User: The target is a TusA-related sulfurtransferase.

Target sequence: MITMSESISPDETVDSRGAACPGPLMDLIGKVQDADPGTVIELQTSDSGSKGDVPEWIDEAGHELLDTVEHDDYWSIYVEKTD

Starting minibinder sequence: SREAKIRRYLRELGFVVRMVRRLAPGVSPESARRVRALLNEMKRLVENYRPGDAGRILRIIRRMQRIVSKESGKSAEGILKWLKYGADVAELLL

Here is the predicted structure of the unmutated complex.
């Protein structure tokens, strides 16, 4: 049985670990604004506030949340720009 | 569709209002009061959006940018980042 742990291969990775809110989300927004539709972006954040706010923004902006992966000391949030 | 995009842009602007409101207490009391009043006006325009309101929303955002640009600190920096994003979105509504 194959696990899905490596099913997402991002086109870009944004490392915002160590930054406090709103830094990680603003970093993601900037990357998404510059990306073409269909681009998969991984945001890495260790900030729990940002971990909560990022999925909310993705939904409001109409992009697709692909997965949130919890690591020992940070989260990876994968988003696909839809438009 | 253009209508669907407009709805998304309005949701993004609503998100900006919420985030700036959360950060506003971190600036000076006078600036916070002025920003909150402008956020209330922006919220009303977003919630009751009519064609032509995009310019009004953009002017409100720029006014808040002017107020907060005189502040320093992490809250002010965060507000300015949100307001830049909000202005970009409002321009797409024009």
């Amino acid at each position: 049985m194959i696990t899905m742990s490596e099913s997402i291969s991002p086109d870009e990775t944004v490392d915002s670990r160590g930054a406090a809110c709103p830094g990680p989300l603003m970093d993601l927004i900037g990357k998404v604004q510059d990306a073409d539709p269909g681009t998969v972006i991984e945001l890495q954040t260790s900030d729990s506030g940002s971990k909560g706010d990022v999925p909310e923004w993705i939904d409001e902006a109409g992009h697709e949340l692909l997965d949130t992966v919890e690591h020992d000391d940070y989260w990876s949030i994968y988003v696909e720009k839809t438009d | 569709s253009r209508e669907a995009k407009i709805r998304r842009y309005l949701r993004e602007l609503g998100f900006v209002v919420r985030m700036v409101r959360r950060l506003a207490p971190g600036v000076s009391p006078e600036s916070a009061r002025r920003v909150r009043a402008l956020l209330n006006e922006m919220k009303r325009l977003v919630e009751n959006y009519r064609p032509g309101d995009a310019g009004r929303i953009l002017r409100i955002i720029r006014r808040m940018q002017r107020i907060v640009s005189k502040e320093s600190g992490k809250s002010a920096e965060g507000i300015l980042k949100w307001l830049k994003y909000g202005a970009d979105v409002a321009e797409l509504l024009l």

Model: All structures and binding effects discussed here are computed predictions, not measurements.

User: What does the swap W82F do to the binder?

Model: Trp82, in the binder's helix 4, rests against the target's Pro22, Leu25 and Met26. The swap is predicted to strengthen binding, so this candidate becomes the incumbent, the best design so far and the basis for further swaps. Phe82 touches the same residues, which suggests that its smaller, wholly nonpolar ring fits this hydrophobic patch more comfortably.

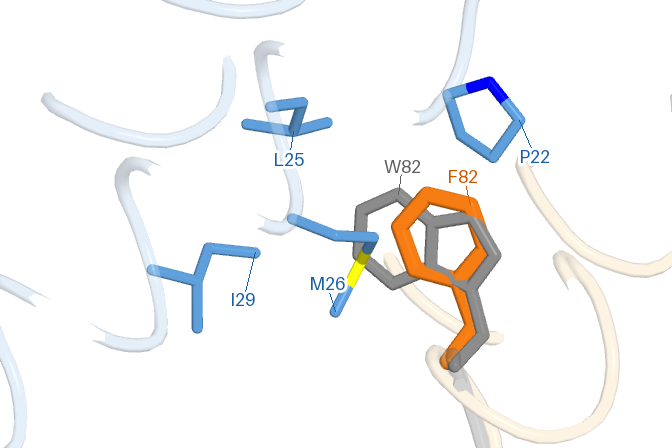
W82F, with the old side chain in gray, the new one in orange, and target residues Pro22, Leu25, Met26 and Ile29 in blue. Here and below, any dashes link polar atoms that lie close in one sampled model; a bond that most other predictions lack is treated as absent in the text.

User: What about A24V?

Model: Ala24, in binder helix 1, has no stable contact with the target. Predicted binding is essentially unchanged, and the incumbent stays. Valine makes no lasting contact either, so its extra bulk probably adds nothing to the interface.

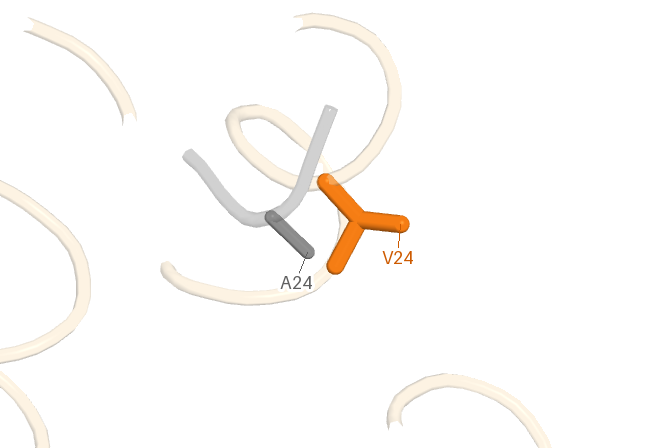
A24V, with no target residue near enough to be drawn.

User: How does R8S fare?

Model: Arg8, in binder helix 1, lies against the target's Ala61. This candidate ranks lower and is dropped. Ser8 only grazes target Glu60 and Ala61, and the binder's Arg11 loses its packing against Glu60. Serine may be too short to support this end of the interface.

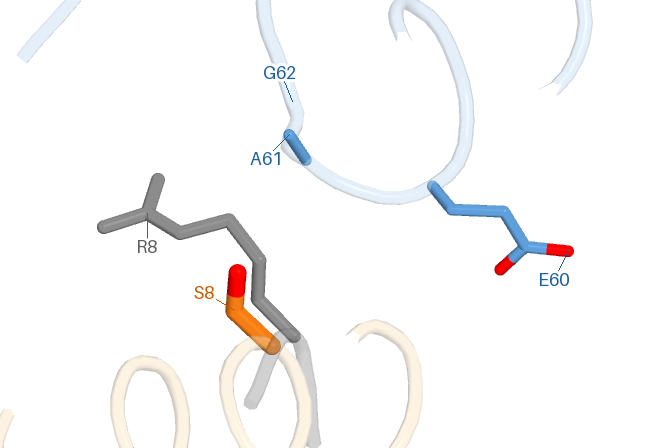
R8S beside target residues Glu60, Ala61 and Gly62.

User: And E12Y?

Model: The binder's Glu12, a turn further along helix 1, also touches target Ala61. The swap is predicted to be severely damaging, so Glu12 stays. The candidate cannot be placed reliably on the target, leaving its contacts unknown. One possibility is that a bulky ring has no room so close to the target's helix.

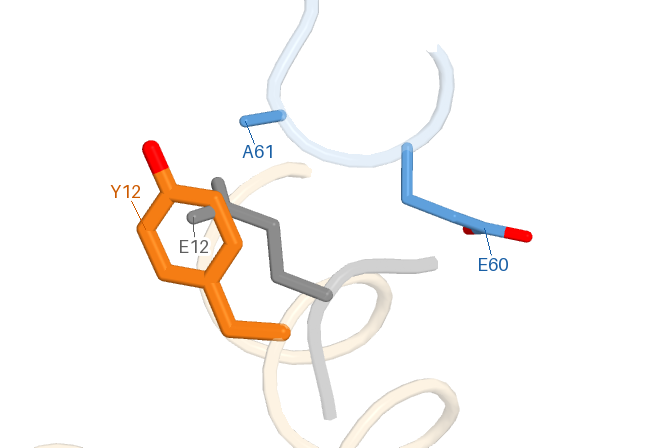
E12Y near target residues Glu60 and Ala61.

User: What happens with F15Y?

Model: Phe15, in binder helix 1, nestles among the target's Leu25, Glu56, Trp57 and Glu60. Tyrosine is predicted to weaken binding and is not kept. It has the same neighbours, so the contacts alone do not explain the loss. Its added hydroxyl may be costly to bury without a good hydrogen-bond partner.

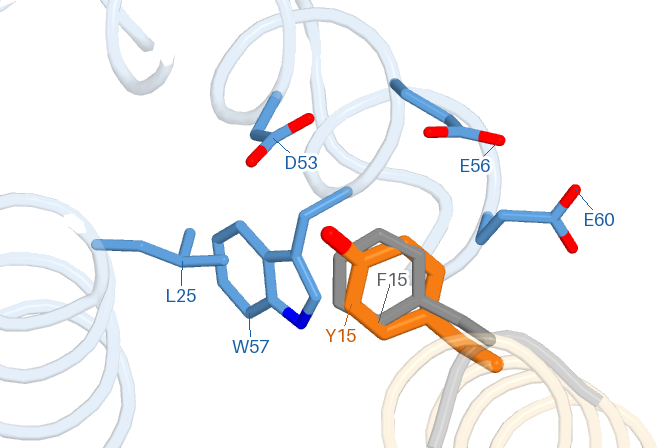
F15Y among target residues Leu25, Asp53, Glu56, Trp57 and Glu60.

User: What does G78Y do?

Model: Gly78, in binder helix 4, only brushes the target's Pro22. The swap is predicted to boost binding, and this candidate becomes the incumbent. Tyr78 lies across target Pro22, Gly23 and Met26, probably covering nonpolar surface that glycine leaves open. Contacts also appear elsewhere: the binder's Arg8, Leu23 and Tyr85 now meet the target's Gly62, Pro22 and Gln33, respectively.

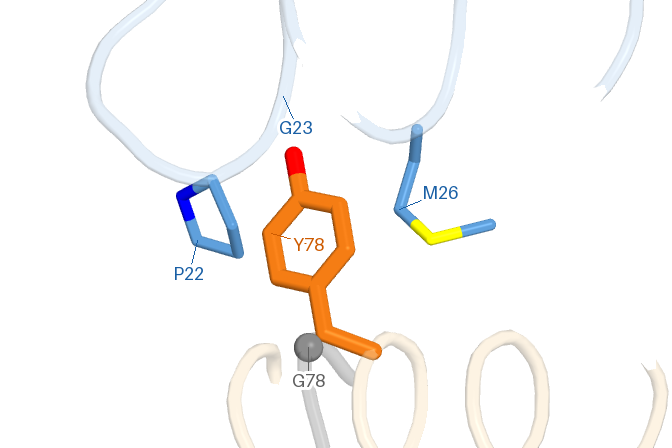
G78Y with target residues Pro22, Gly23 and Met26.

User: How about R63E+Y78N?

Model: Arg63, in binder helix 3, makes no lasting target contact, while Tyr78 covers target Pro22, Gly23 and Met26. Predicted binding is sharply reduced, and neither swap is kept. Glu63 does not engage the target, and Asn78 reaches only Pro22. Binder Arg8 also loses target Gly62, and binder Asp88 loses a hydrogen bond to target Gln33. Removing the ring plausibly contributes, but this candidate cannot separate the two swaps.

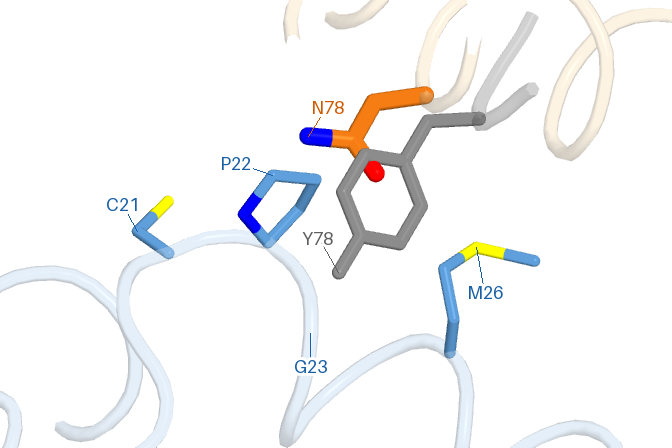
Y78N, from R63E+Y78N, with target residues Cys21, Pro22, Gly23 and Met26.

User: What is the effect of R11S?

Model: Arg11, in binder helix 1, leans on the target's Glu60 and forms a salt bridge with it. Serine is predicted to be tolerated, with no clear gain, so the incumbent keeps arginine. Ser11 still touches Glu60 without the salt bridge. That charge pair therefore seems dispensable, as can happen where water competes for both partners.

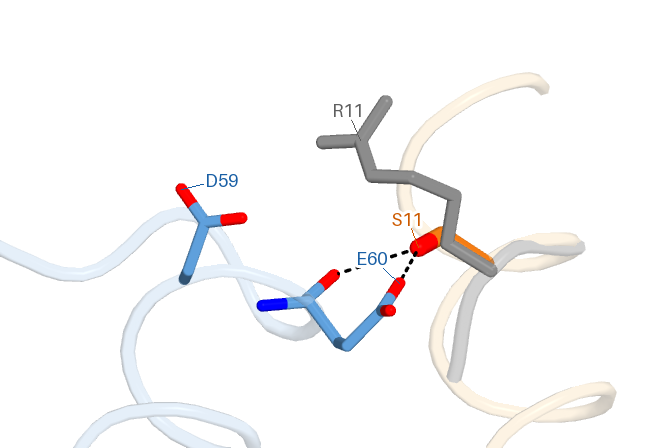
R11S next to target residues Asp59 and Glu60.

User: And F15L+R22N?

Model: Both positions are in binder helix 1. Phe15 contacts the target's Leu25, Glu56 and Trp57, and Arg22 forms a salt bridge with its Asp53. The candidate ranks far lower and is discarded. No dependable bound arrangement emerges. Losing an aromatic ring and a charge pair together may remove too much support, though the share of each is unknown.

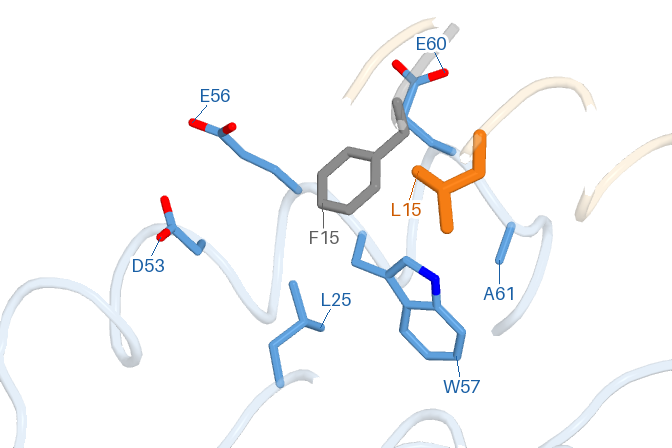
F15L, from F15L+R22N, with target residues including Leu25, Glu56, Trp57 and Glu60.

User: What does F15N do?

Model: Here only the binder's Phe15 changes, where it meets target Leu25, Glu56 and Trp57. The swap is predicted to weaken binding greatly, so phenylalanine remains. The modelled complex is too uncertain to give new contacts. A small polar amide is probably a poor substitute for a ring beside leucine and tryptophan, which points to Phe15 as an anchor.

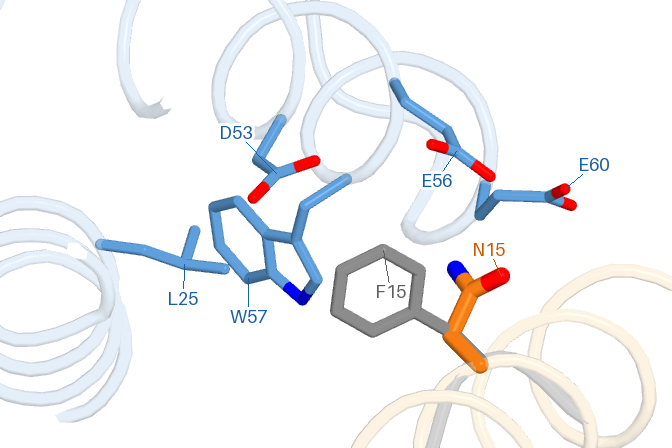
F15N, laid onto the earlier design's pose, with target residues Leu25, Asp53, Glu56, Trp57 and Glu60.

User: How does R8Q compare with the incumbent?

Model: The binder's Arg8 now touches target Ala61 and Gly62 and forms a salt bridge with Asp83. Predicted binding is about the same, and the incumbent stands. Gln8 keeps the Ala61 contact and hydrogen-bonds to the target backbone at Glu60 and Ala61. Since serine ranks lower here, reach and hydrogen bonding seem to matter more than positive charge.

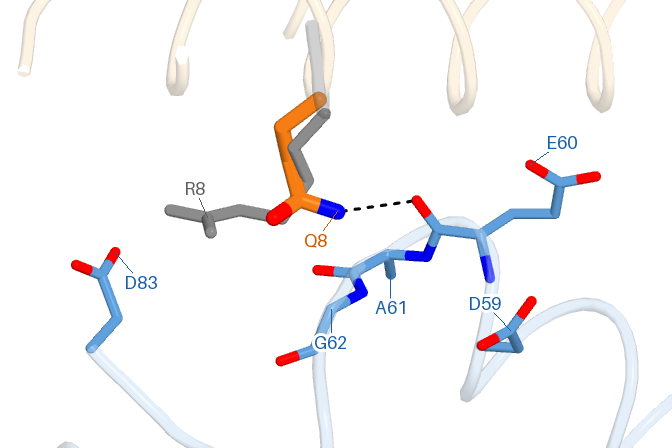
R8Q with target residues Asp59, Glu60, Ala61, Gly62 and Asp83.

User: What about K74E+G86A?

Model: Lys74 and Gly86 are in binder helix 4, and neither has a persistent target contact. The pair is predicted to be advantageous, and both swaps enter the incumbent. Glu74 and Ala86 make no steady contact either, so contacts do not account for the gain. Alanine generally favors a helix more than glycine does, and the charge reversal may alter electrostatics within the binder, but neither swap can be credited separately.

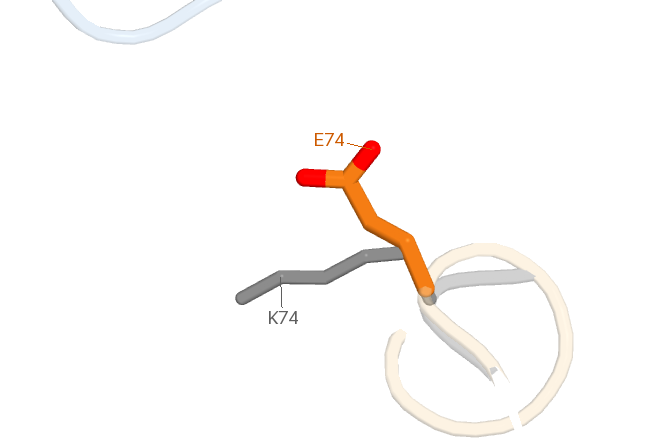
K74E, from K74E+G86A, with no target residue close enough to be shown.

User: What does Y78N do on its own?

Model: The binder's Tyr78 spans target Pro22, Gly23 and Met26. Asparagine is predicted to diminish binding and is not adopted. It retains only Pro22, so lost nonpolar coverage is the likely cause. The drop is smaller than with R63E+Y78N, hinting that R63E carries its own cost, although the two candidates come from different incumbents.

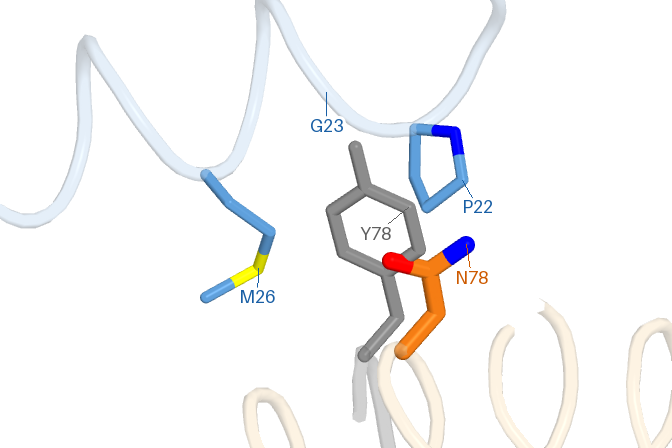
Y78N beside target residues Pro22, Gly23 and Met26.

User: And K5L?

Model: Lys5, early in binder helix 1, has only a glancing contact with the target's Asp83. The candidate ranks about level with the incumbent, which stays. Leu5 has no stable target partner, suggesting that this peripheral contact contributes little.

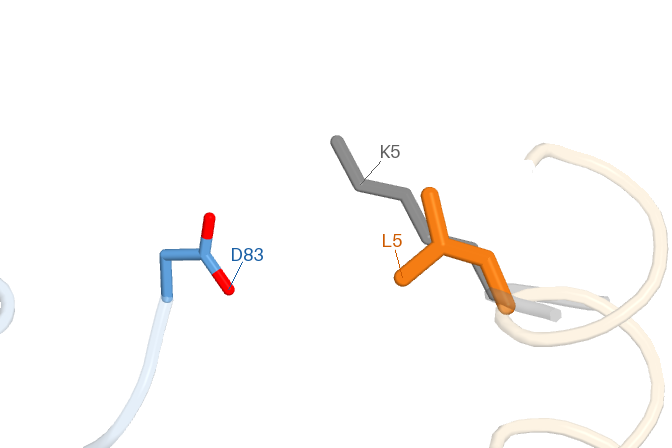
K5L near target residue Asp83.

User: What happens with Y78S?

Model: This swap removes the binder ring that lies over target Pro22, Gly23 and Met26. Predicted binding is reduced, so Tyr78 is retained. Like asparagine, serine touches only Pro22. Glycine, asparagine and serine all rank below tyrosine, which suggests that this site rewards a side chain large enough to reach Gly23 and Met26.

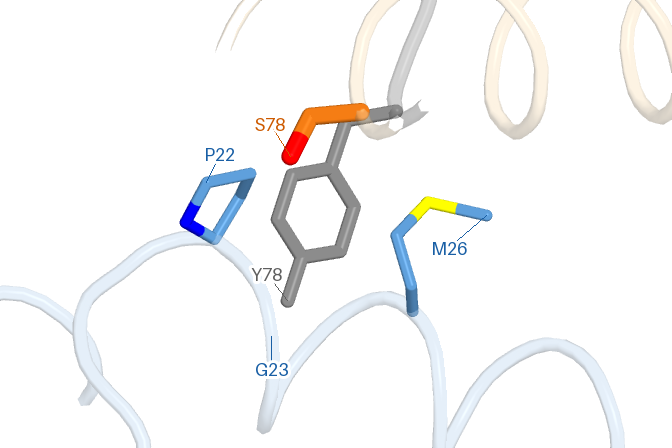
Y78S with target residues Pro22, Gly23 and Met26.

User: How does F15Q+F82I fare?

Model: The binder's Phe15 sits against target Leu25, Glu56, Trp57 and Glu60, and its Phe82 against Pro22, Leu25 and Met26. Together the swaps are predicted to be highly damaging, and both are dropped. There is no trustworthy placement from which to read contacts. A polar residue at position 15 could be enough, judging from F15N, but the effect of Ile82 is not isolated.

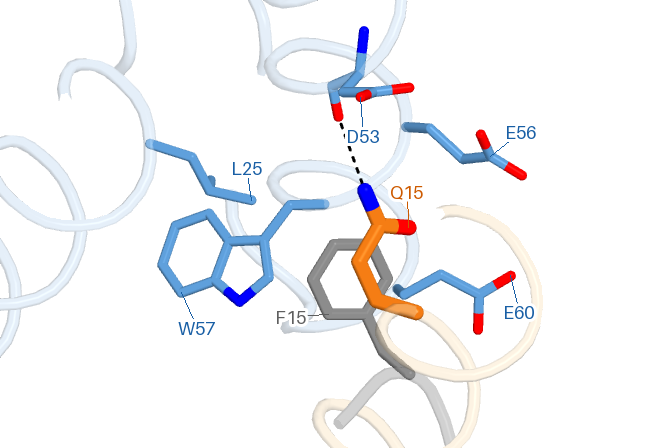
F15Q, from F15Q+F82I, among target residues Leu25, Asp53, Glu56, Trp57 and Glu60.

User: What about R11F?

Model: In the incumbent, Arg11 rests on the target's Glu60, pairs with its charge and hydrogen-bonds to its backbone. Phenylalanine is predicted to diminish binding greatly, so arginine stays. Phe11 still touches Glu60 but makes neither polar interaction, and binder Asp88 loses its hydrogen bond to target Gln33. Because serine is tolerated, the missing salt bridge is unlikely to be the whole reason. A rigid nonpolar ring may suit this acidic spot poorly and shift the binder.

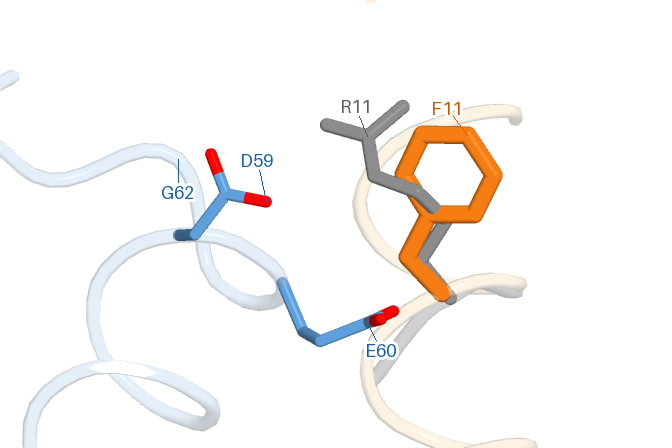
R11F beside target residues Asp59, Glu60 and Gly62.

User: Which design is best overall?

Model: The design carrying K74E+G78Y+W82F+G86A. It ranks far higher than the starting binder, and its interface is predicted with confidence.

Final sequence: SREAKIRRYLRELGFVVRMVRRLAPGVSPESARRVRALLNEMKRLVENYRPGDAGRILRIIRRMQRIVSKESGESAEYILKFLKYAADVAELLL

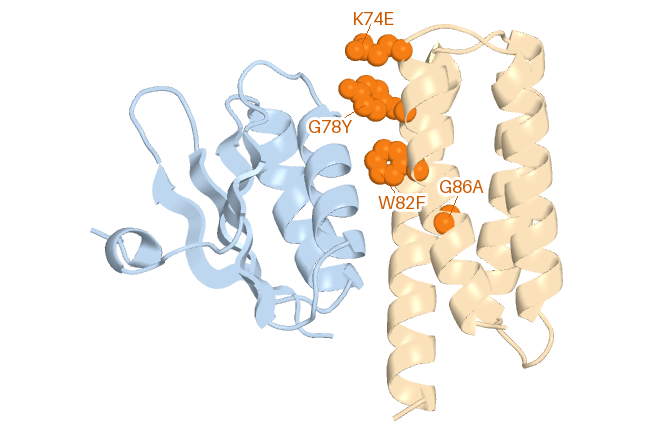
The whole final complex, with the target in pale blue, the binder in pale orange, and the side chains that differ from the start as orange spheres.

User: What does this target want from a binder?

Model: The predictions favor aromatic side chains from helices 1 and 4 covering the target's nonpolar surface. Binder position 15 prefers phenylalanine against target Leu25 and Trp57, with even tyrosine ranking lower. Around target Pro22 and Met26, phenylalanine is favored over tryptophan at binder position 82, and tyrosine over small residues at 78. The binder's Leu23 and Lys81 flank that patch, and its Tyr85 meets target Ile29, Gln33 and Trp57, hydrogen-bonding to the last, although no swap tests these three positions.

Polar contacts surround this core. Binder position 8 favors a long polar side chain, arginine or glutamine, near target Ala61, while position 11 accepts arginine or serine beside target Glu60. In the modelled complex, binder Arg18 pairs with target Glu56 and Glu60, binder Arg22 pairs with target Asp53, and binder Asp88 hydrogen-bonds to target Gln33, though their separate contributions are unknown. Outside the contact surface, Glu74 and Ala86 are favored as a pair.

The predictions argue against giving up the phenylalanine at binder position 15, shortening the side chain to serine at 8, placing small residues at 78, or introducing bulky rings at 11 and 12.